The target is a SnoaL-like protein from Microbacteriaceae, possibly a single domain of it.

Target sequence: MEYEQVRELLLQQWTYTGGPNESKASELYHDDVVLEFPQSDEWFQGKINQQGWRERYPAKLDFQPQEIRGSGDLWVAEGLLSYDGGEPLHYVKILEFRGDKVARETLYFADSFPAPQWRQPWAAKGPRPKRQHDLPEHVMGGN

Starting nanobody, numbered sequentially rather than by an antibody scheme: DVQLVESGGGLVQPGGSLRLSCAASESISGIFIMAWYRQGPGEQRELVAVITSIGWTLYADSVKGRFTISRDNAKNMVYLLMSNLRPEDTAVYYCNRGNRGPWGQGTQVTVSS

Modelled complex:
């Protein structure tokens, strides 16, 4: 998989998530996809199975992706997720491809927390450095 | 509720260009996805182009290389620059924040054959 291909698949998913019940948000998955949520010790077998509970999700989901990185069959997407306009959570989505579709997805969520004061003297100030592997064409394409 | 108003449609010859505009009633800077859709006569509404708040874009295969989506968060505007228009591009064009209602009235684009 190439960066542009993965970005387009994920953007399609985000575009259709939270709207009418279309299968387009799940087109990136193989029929036999495994979704894992290690924090809750849960996993879901199959594209149709995961559609079943996503369609019944009781809140409006808003994704704010920040990073996509990887190569070959292994990719990581990072960003923010909010429910009904609430406090954003950080998410990490690990994608394992088989050909041009996702065979396995692992998802982690984390709450934000205030920076601890005791370590502020070592913390850098100002904007974070850009990643070195953000070169070249794919990082130029959307910005 | 963000109100979205589409404009800039019209009658154009094949090969011509148009620029569609979408004016939002509220700030769009916090809205991750803005998109253009279109609906031809007797057709279902289909996705044309997507732009994210961080500049990522997605285009339908039928418009790749001919259409360009852009957004101006400061002006609360989303644009669709359409070039090399074809009769098949004839449709009502809609702006939306993803695939979610409510939908505006749209703006008609007619490409004469």
């Amino acid at each position: 998989m190439e960066y542009e291909q993965v970005r387009e698949l994920l953007l399609q998913q985000w575009t259709y998530t939270g709207g009418p019940n279309e299968s387009k948000a799940s087109e990136l998955y193989h029929d036999d996809v495994v979704l894992e949520f290690p924090q809750s010790d849960e996993w879901f077998q199959g594209k149709i199975n995961q559609q079943g509970w996503r369609e019944r999700y009781p809140a409006k989901l808003d994704f704010q992706p920040q990073e996509i990185r990887g190569s070959g069959d292994l990719w990581v997407a990072e960003g923010l997720l909010s429910y009904d306009g609430g406090e954003p959570l950080h998410y990490v989505k690990i994608l394992e491809f088989r050909g041009d579709k996702v065979a396995r997805e692992t998802l982690y969520f984390a709450d934000s927390f205030p920076a601890p004061q005791w370590r502020q003297p070592w913390a850098a100030k100002g904007p974070r450095p850009k990643r070195q592997h953000d070169l070249p064409e794919h990082v130029m394409g959307g910005n | 509720d963000v109100q979205l108003v589409e404009s800039g449609g019209g009658l154009v010859q094949p090969g011509g260009s148009l620029r569609l505009s979408c004016a939002a009633s509220e700030s769009i800077s916090g809205i991750f996805i803005m998109a253009w859709y279109r609906q031809g006569p007797g057709e279902q509404r289909e996705l044309v182009a997507v732009i994210t708040s961080i500049g990522w874009t997605l285009y339908a295969d039928s418009v790749k290389g001919r259409f360009t989506i852009s957004r101006d968060n400061a002006k609360n505007m989303v644009y669709l620059l359409m070039s090399n228009l074809r009769p098949e591009d004839t449709a009502v064009y809609y702006c939306n924040r993803g695939n979610r209602g409510p939908w505006g009235q749209g703006t008609q684009v007619t490409v004469s054959s």

All structures and binding outcomes here are computed predictions, not measurements.

## Mutant 1: Trp56→Phe and Arg100→Asn

The starting nanobody is the first baseline. Its CDR2 residue Trp56 packs against target Arg7, Trp14, Pro65 and Ile68. In CDR3, Arg100 forms a salt bridge with target Asp62, hydrogen-bonds to the Leu61 backbone and lies against the similarly charged Lys60.

Applied to this binder, the pair is predicted to be detrimental to binding, and the baseline stays. The mutant has no reliable docked structure. A smaller ring and a lost charge could each matter, but their effects cannot be separated.

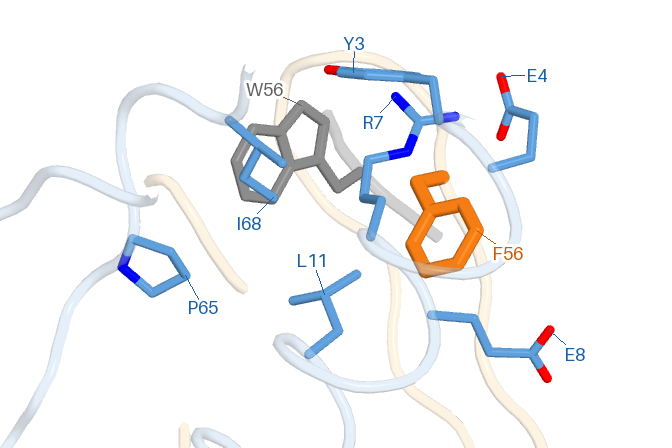
Trp56→Phe near target Arg7, Pro65 and Ile68, with the old side chain gray, the new one orange and target residues blue. Only one of the repeated predictions is pictured each time, with dashes for its possible hydrogen bonds; the text follows the consensus of the predictions, so the two can differ.

## Mutant 2: Asn99→Thr

Asn99, in CDR3, rests against Tyr16 on a target helix.

If the binder is given threonine here, it is expected to bind about as well as before, so the baseline is unchanged. Thr99 also packs against target Tyr16. One small polar side chain can apparently stand in for the other.

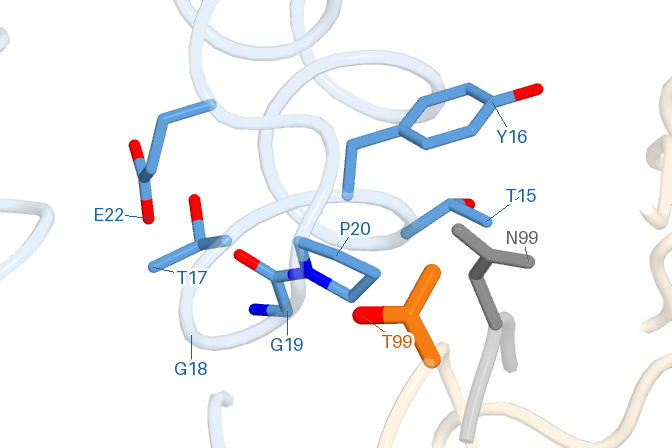
Asn99→Thr beside target Thr15, Tyr16 and Pro20.

## Mutant 3: Phe32→Leu

Phe32, in CDR1, lies along a target strand, touching Phe63, Gln64 and Pro65.

Relative to the baseline, leucine is predicted to weaken binding, and it is not kept. The model cannot place this mutant with confidence. Leucine remains hydrophobic, so the strand may prefer the broad, flat face of a ring.

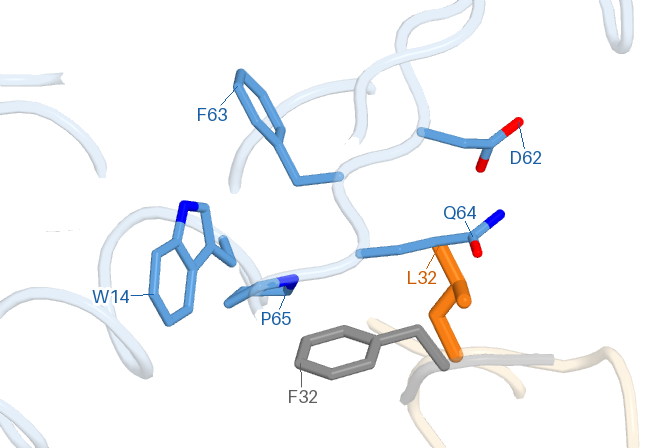
Phe32→Leu, overlaid on the baseline pose, by target Phe63, Gln64 and Pro65.

## Mutant 4: Asn99→Leu

The binder's Asn99, next to target Tyr16, now becomes a nonpolar residue.

This substitution is predicted to be detrimental and is dropped. No dependable pose emerges. Since threonine is tolerated, the position may favor a compact polar group, even beside an aromatic target residue.

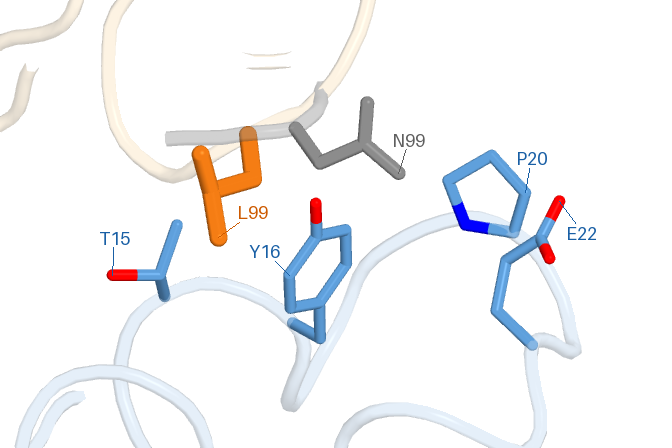
Asn99→Leu, overlaid on the baseline pose, near target Thr15 and Tyr16.

## Mutant 5: Thr52→Tyr and Asn99→Thr

Thr52, in CDR2, touches only Leu11 on the target helix, while the binder's Asn99 contacts target Tyr16.

Given both substitutions, the binder is expected to bind better, and this mutant becomes the baseline. Tyr52 packs against target Leu11, Trp14 and Pro65 and hydrogen-bonds to both the side chain and backbone of Thr15. Thr99 only grazes target Thr15.

The pose also shifts. Binder Phe32 trades target Pro65 for Asp62 and Leu80, binder Ser53 gains a hydrogen bond to target Gln64, and binder Ile33 leaves target Leu11 and Trp14. Because Asn99→Thr is neutral alone, tyrosine is the likelier source of the gain: its ring can span helix and strand while its hydroxyl finds polar partners.

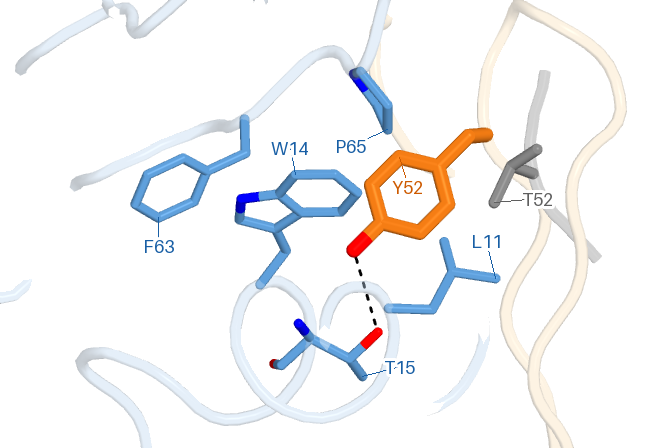
Thr52→Tyr among target Leu11, Trp14, Thr15 and Pro65.

## Mutant 6: Tyr52→Ile and Arg100→Tyr

Binder Tyr52 links target Thr15 with the hydrophobic surface around Leu11 and Pro65. In the shifted pose, binder Arg100 hydrogen-bonds to the backbone of target Gly18 and Ala59 and packs against Lys60.

Compared with the baseline, the pair is predicted to be strongly detrimental, so neither substitution is kept. The complex is too uncertain to interpret. Isoleucine has no ring or hydroxyl, and tyrosine lacks arginine's charged, hydrogen-donating tip, so either change could be responsible.

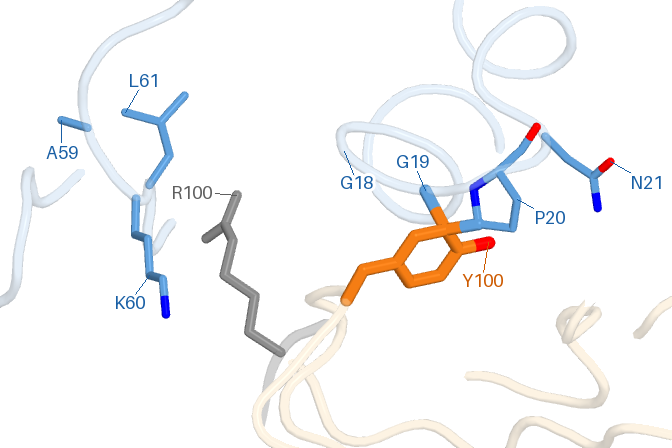
Arg100→Tyr near target Gly18, Ala59 and Lys60.

## Mutant 7: Ile54→Ser

Ile54, in CDR2, packs against Pro65 on the target strand.

Applied here, serine is predicted to be very harmful to binding, and isoleucine stays. There is no trustworthy pose. A short polar side chain probably covers the nonpolar proline ring poorly.

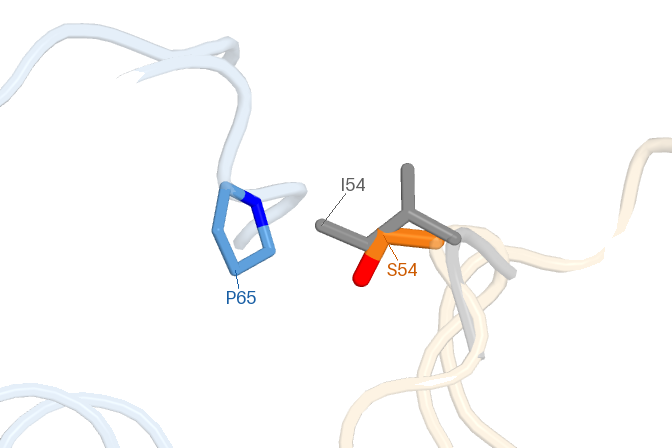
Ile54→Ser, overlaid on the baseline pose, beside target Pro65.

## Mutant 8: Ile54→Leu

Leucine keeps the size and hydrophobicity of the binder's Ile54, which touches target Pro65, but moves the branch one carbon outward.

With this substitution, the binder is expected to bind worse, and the baseline holds. Its placement on the target is uncertain. Shape seems to matter in this setting, though the contacts do not show how.

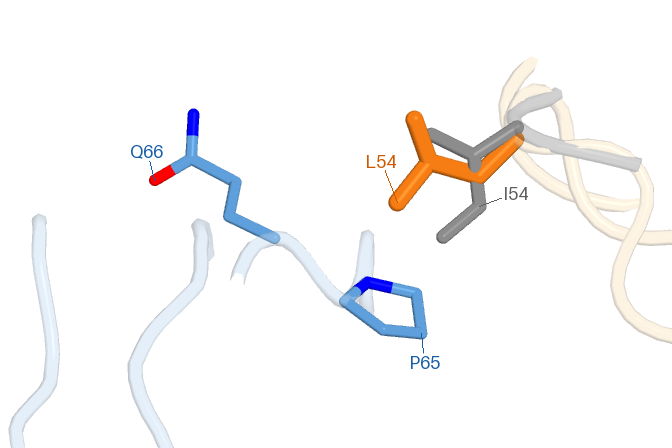
Ile54→Leu, overlaid on the baseline pose, by target Pro65 and Gln66.

## Mutant 9: Ile54→Met

Methionine puts a longer, unbranched chain where binder Ile54 meets target Pro65.

Relative to the baseline, it is predicted to weaken binding greatly and is discarded. The model settles on no convincing complex. Hydrophobicity alone appears insufficient, and a flexible chain may be costly to hold in place.

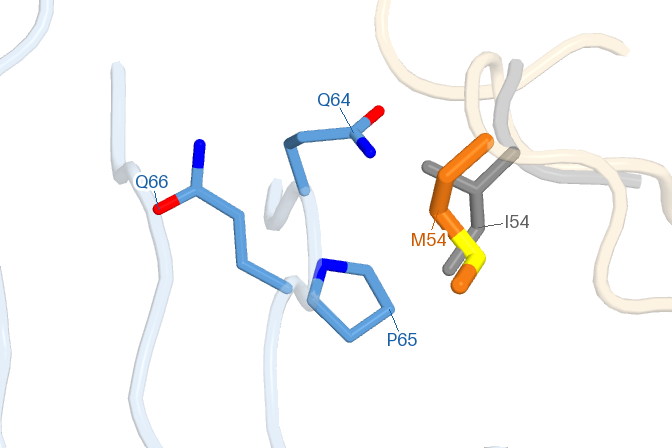
Ile54→Met near target Gln64, Pro65 and Gln66.

## Mutant 10: Tyr52→Arg and Ser53→Leu

These substitutions replace CDR2 neighbors. Tyr52 packs against target Leu11, Trp14 and Pro65 and bonds to Thr15, while Ser53 hydrogen-bonds to target Gln64.

Together they are predicted to be strongly detrimental, leaving the baseline as it is. No reliable binding mode is found. Arginine would bring charge to a largely nonpolar patch, and leucine cannot make side-chain hydrogen bonds, but the share of each is unknown.

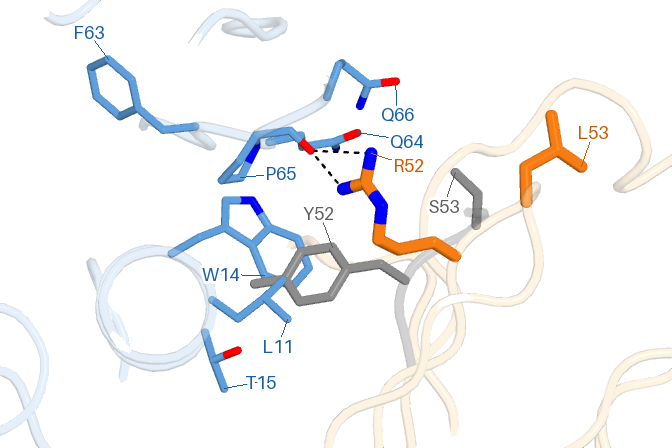
Tyr52→Arg and Ser53→Leu with target Leu11, Thr15, Gln64 and Pro65.

## Mutant 11: Val50→His and Leu58→Val

Both CDR2 residues face the target helix. Val50 touches Thr15, and Leu58 covers Leu11, Gln12 and Thr15.

If the binder is given both substitutions, it is expected to bind far worse, so neither is carried forward. The pose is unresolved. Histidine might crowd the helix, valine might fall short of it, or both.

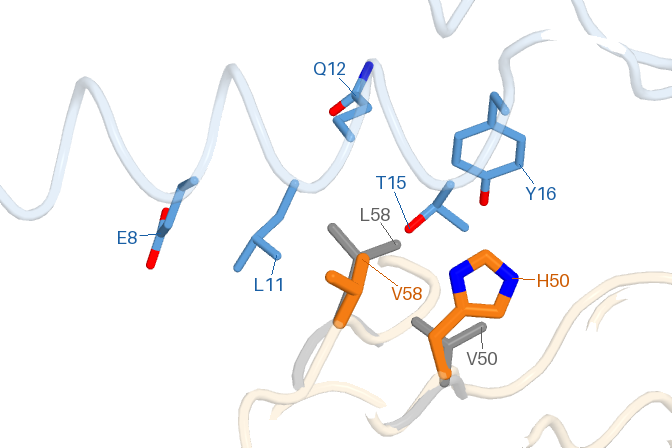
Val50→His and Leu58→Val, overlaid on the baseline pose, against target Leu11, Gln12 and Thr15.

## Mutant 12: Ile33→Lys

Since the pose shifted, CDR1 residue Ile33 has only brushed target Asp62.

Relative to the baseline, lysine is predicted to be strongly beneficial, and this mutant becomes the new baseline. Lys33 forms a salt bridge with target Asp62 and hydrogen-bonds to the Trp14 backbone. A long, positive side chain plausibly suits these oxygen atoms better than a hydrocarbon does.

The framework engages more too: binder Tyr37 and Leu47 pack against target Pro20 and Thr15, respectively, and the backbone of binder Arg45 bonds to target Asn21. Meanwhile, binder Trp56 loses target Trp14, and binder Arg100 leaves target Lys60.

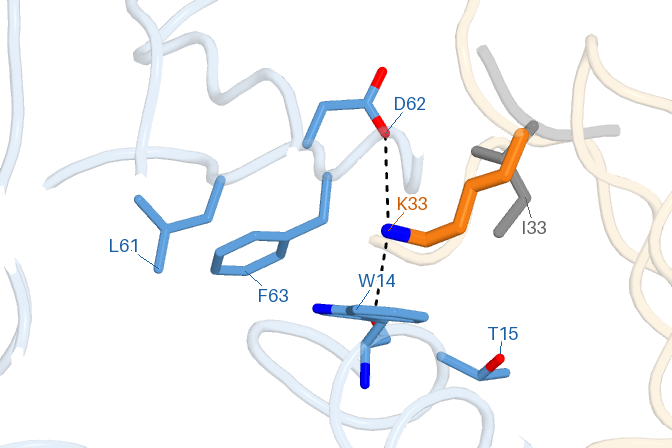
Ile33→Lys with target Trp14, Thr15 and Asp62.

## Mutant 13: Tyr52→Lys and Gly101→Ile

Binder Tyr52 now packs against target Leu11 and Pro65 and still bonds to Thr15. Gly101, in CDR3, makes only faint contact with target Lys60.

Applied to this baseline, the pair is predicted to be highly detrimental and is not retained. The docking is unreliable. Losing the tyrosine ring could explain this, as could restricting the loop by replacing a flexible glycine.

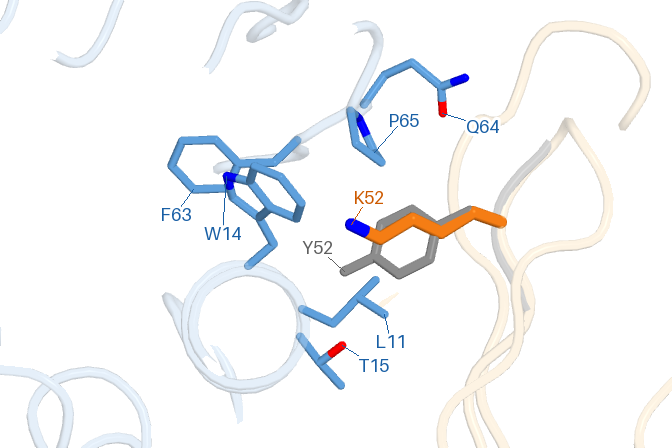
Tyr52→Lys, overlaid on the baseline pose, near target Leu11, Thr15 and Pro65.

## Mutant 14: Ile54→Leu

The substitution from mutant 8 returns in a binder that now carries Lys33. Ile54 still packs against target Pro65.

Given leucine this time, the binder is expected to bind better, and the mutant becomes the baseline. Leu54 packs against target Gln64 and hydrogen-bonds to it through its own backbone. The backbones of binder Phe32 and Lys33 gain hydrogen bonds to target Asp62. Lys33 gives up its salt bridge but adds a bond to the target Thr15 backbone.

Only position 33 distinguishes this mutant from mutant 8. With Lys33 present, leucine may let both loops settle more closely on the strand. A substitution's value can therefore reverse when another position changes.

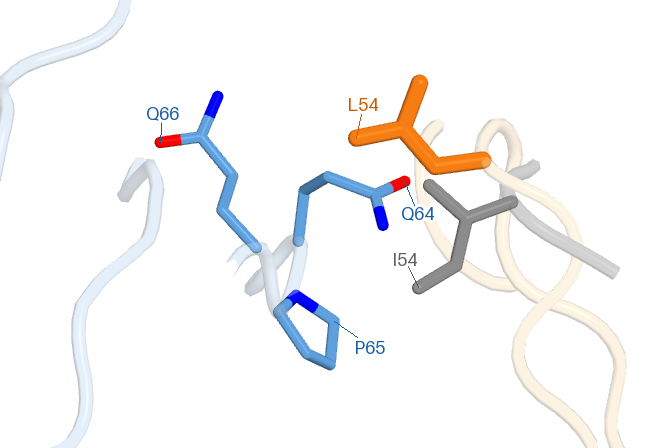
Ile54→Leu beside target Gln64, Pro65 and Gln66.

## Mutant 15: Tyr52→Lys

Binder Tyr52 now contacts target Leu11, Phe63, Gln64 and Pro65, along with its hydrogen bonds to Thr15.

Relative to the baseline, lysine alone is predicted to be severely detrimental, so tyrosine stays. No credible pose is obtained. This single substitution supports what the paired ones suggest: the site probably needs a broad ring with a polar tip, which a slender, charged chain cannot imitate.

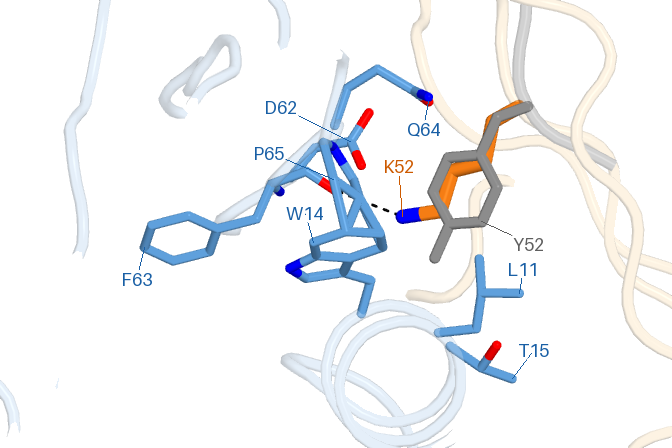
Tyr52→Lys among target Leu11, Thr15, Phe63 and Pro65.

## Mutant 16: Phe32→Gly

Binder Phe32 packs against target Asp62, Phe63, Gln64, Leu80 and Pro88, and its backbone hydrogen-bonds to Asp62.

Removing the side chain is predicted to be detrimental, and the baseline remains. Gly32 keeps the backbone bond but none of the packing. Binder Tyr52 trades target Phe63 and Gln64 for Trp14, and binder Arg45 loses its bond to target Asn21. New contacts from binder Gly30 to target Gln64 and from binder Leu54 to target Gln66 apparently do not make up for the ring.

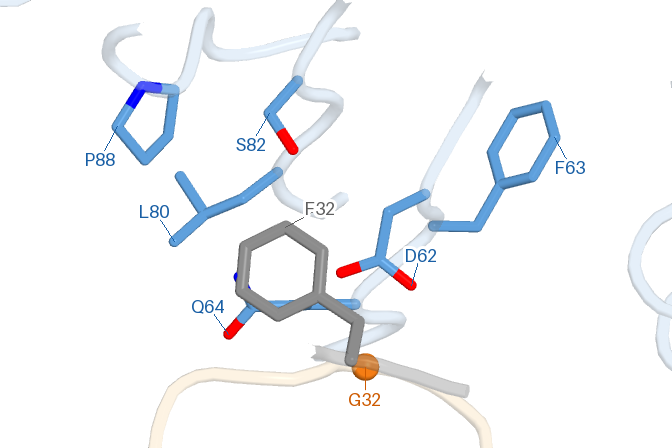
Phe32→Gly near target Asp62, Gln64, Leu80 and Pro88.

## Mutant 17: Phe32→Leu

Leucine again replaces binder Phe32, whose ring now reaches across the target strand to Leu80 and Pro88.

With this substitution, the binder is expected to bind far worse, and phenylalanine stays. Leu32 retains the backbone bond and the packing on target Asp62, Phe63 and Gln64, but misses Leu80 and Pro88. Binder Trp56 also loses target Gln66. The ring's reach probably matters, although the contacts do not explain why leucine fares worse than glycine.

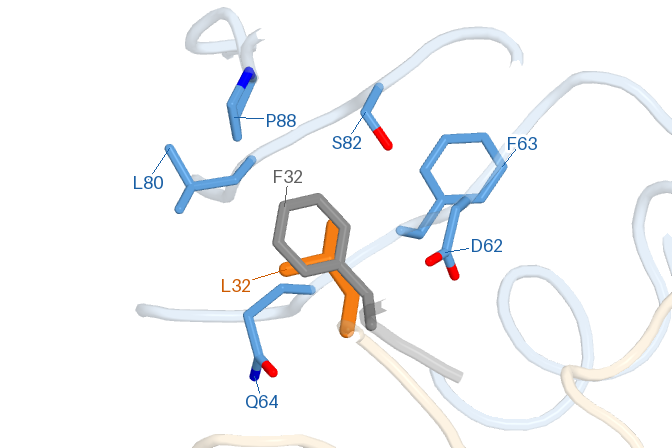
Phe32→Leu near target Phe63, Gln64, Leu80 and Pro88.

## What the target wants

Mutant 14 is the best design overall, carrying Ile33→Lys, Thr52→Tyr, Ile54→Leu and Asn99→Thr. It has a confidently modelled interface and is predicted to bind far better than the starting nanobody.

Final sequence: DVQLVESGGGLVQPGGSLRLSCAASESISGIFKMAWYRQGPGEQRELVAVIYSLGWTLYADSVKGRFTISRDNAKNMVYLLMSNLRPEDTAVYYCNRGTRGPWGQGTQVTVSS

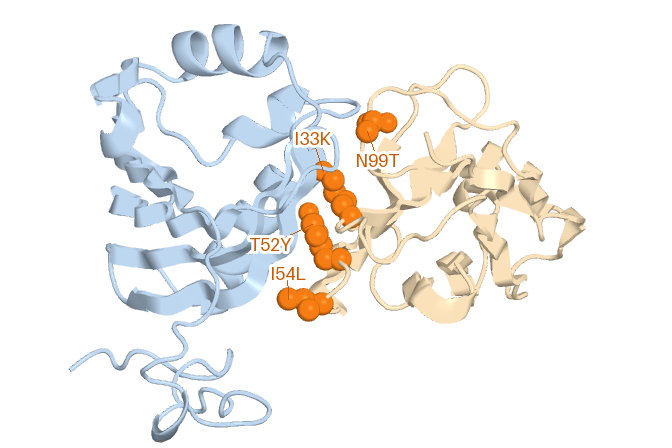
The final complex, with the target pale blue, the binder pale orange and the side chains that differ from the start as orange spheres.

The predictions favor a binder that grips both the target helix around Leu11 and Thr15 and the strand from Asp62 to Ile68. Tyrosine at binder position 52 bridges the two, and phenylalanine at 32 extends the contact to target Leu80 and Pro88. Position 33 favors lysine, which in the final model donates hydrogen bonds to the backbone of target Trp14 and Thr15. Position 54 favors a branched hydrophobic residue: leucine when Lys33 is present, isoleucine otherwise. Position 99 accepts small polar side chains.

Binder Val50, Ser53, Trp56, Leu58 and Arg100 also contact the target and seem worth keeping, though they are changed only in pairs. At the edges, binder Lys64, Arg97 and Arg100 form salt bridges with target Glu8, Asp62 and Glu22, respectively.

The predictions argue against giving up the ring at binder position 32 or 52, placing serine or methionine at 54, or placing leucine at 99. They also caution against assuming that a substitution will behave the same way once the baseline has changed.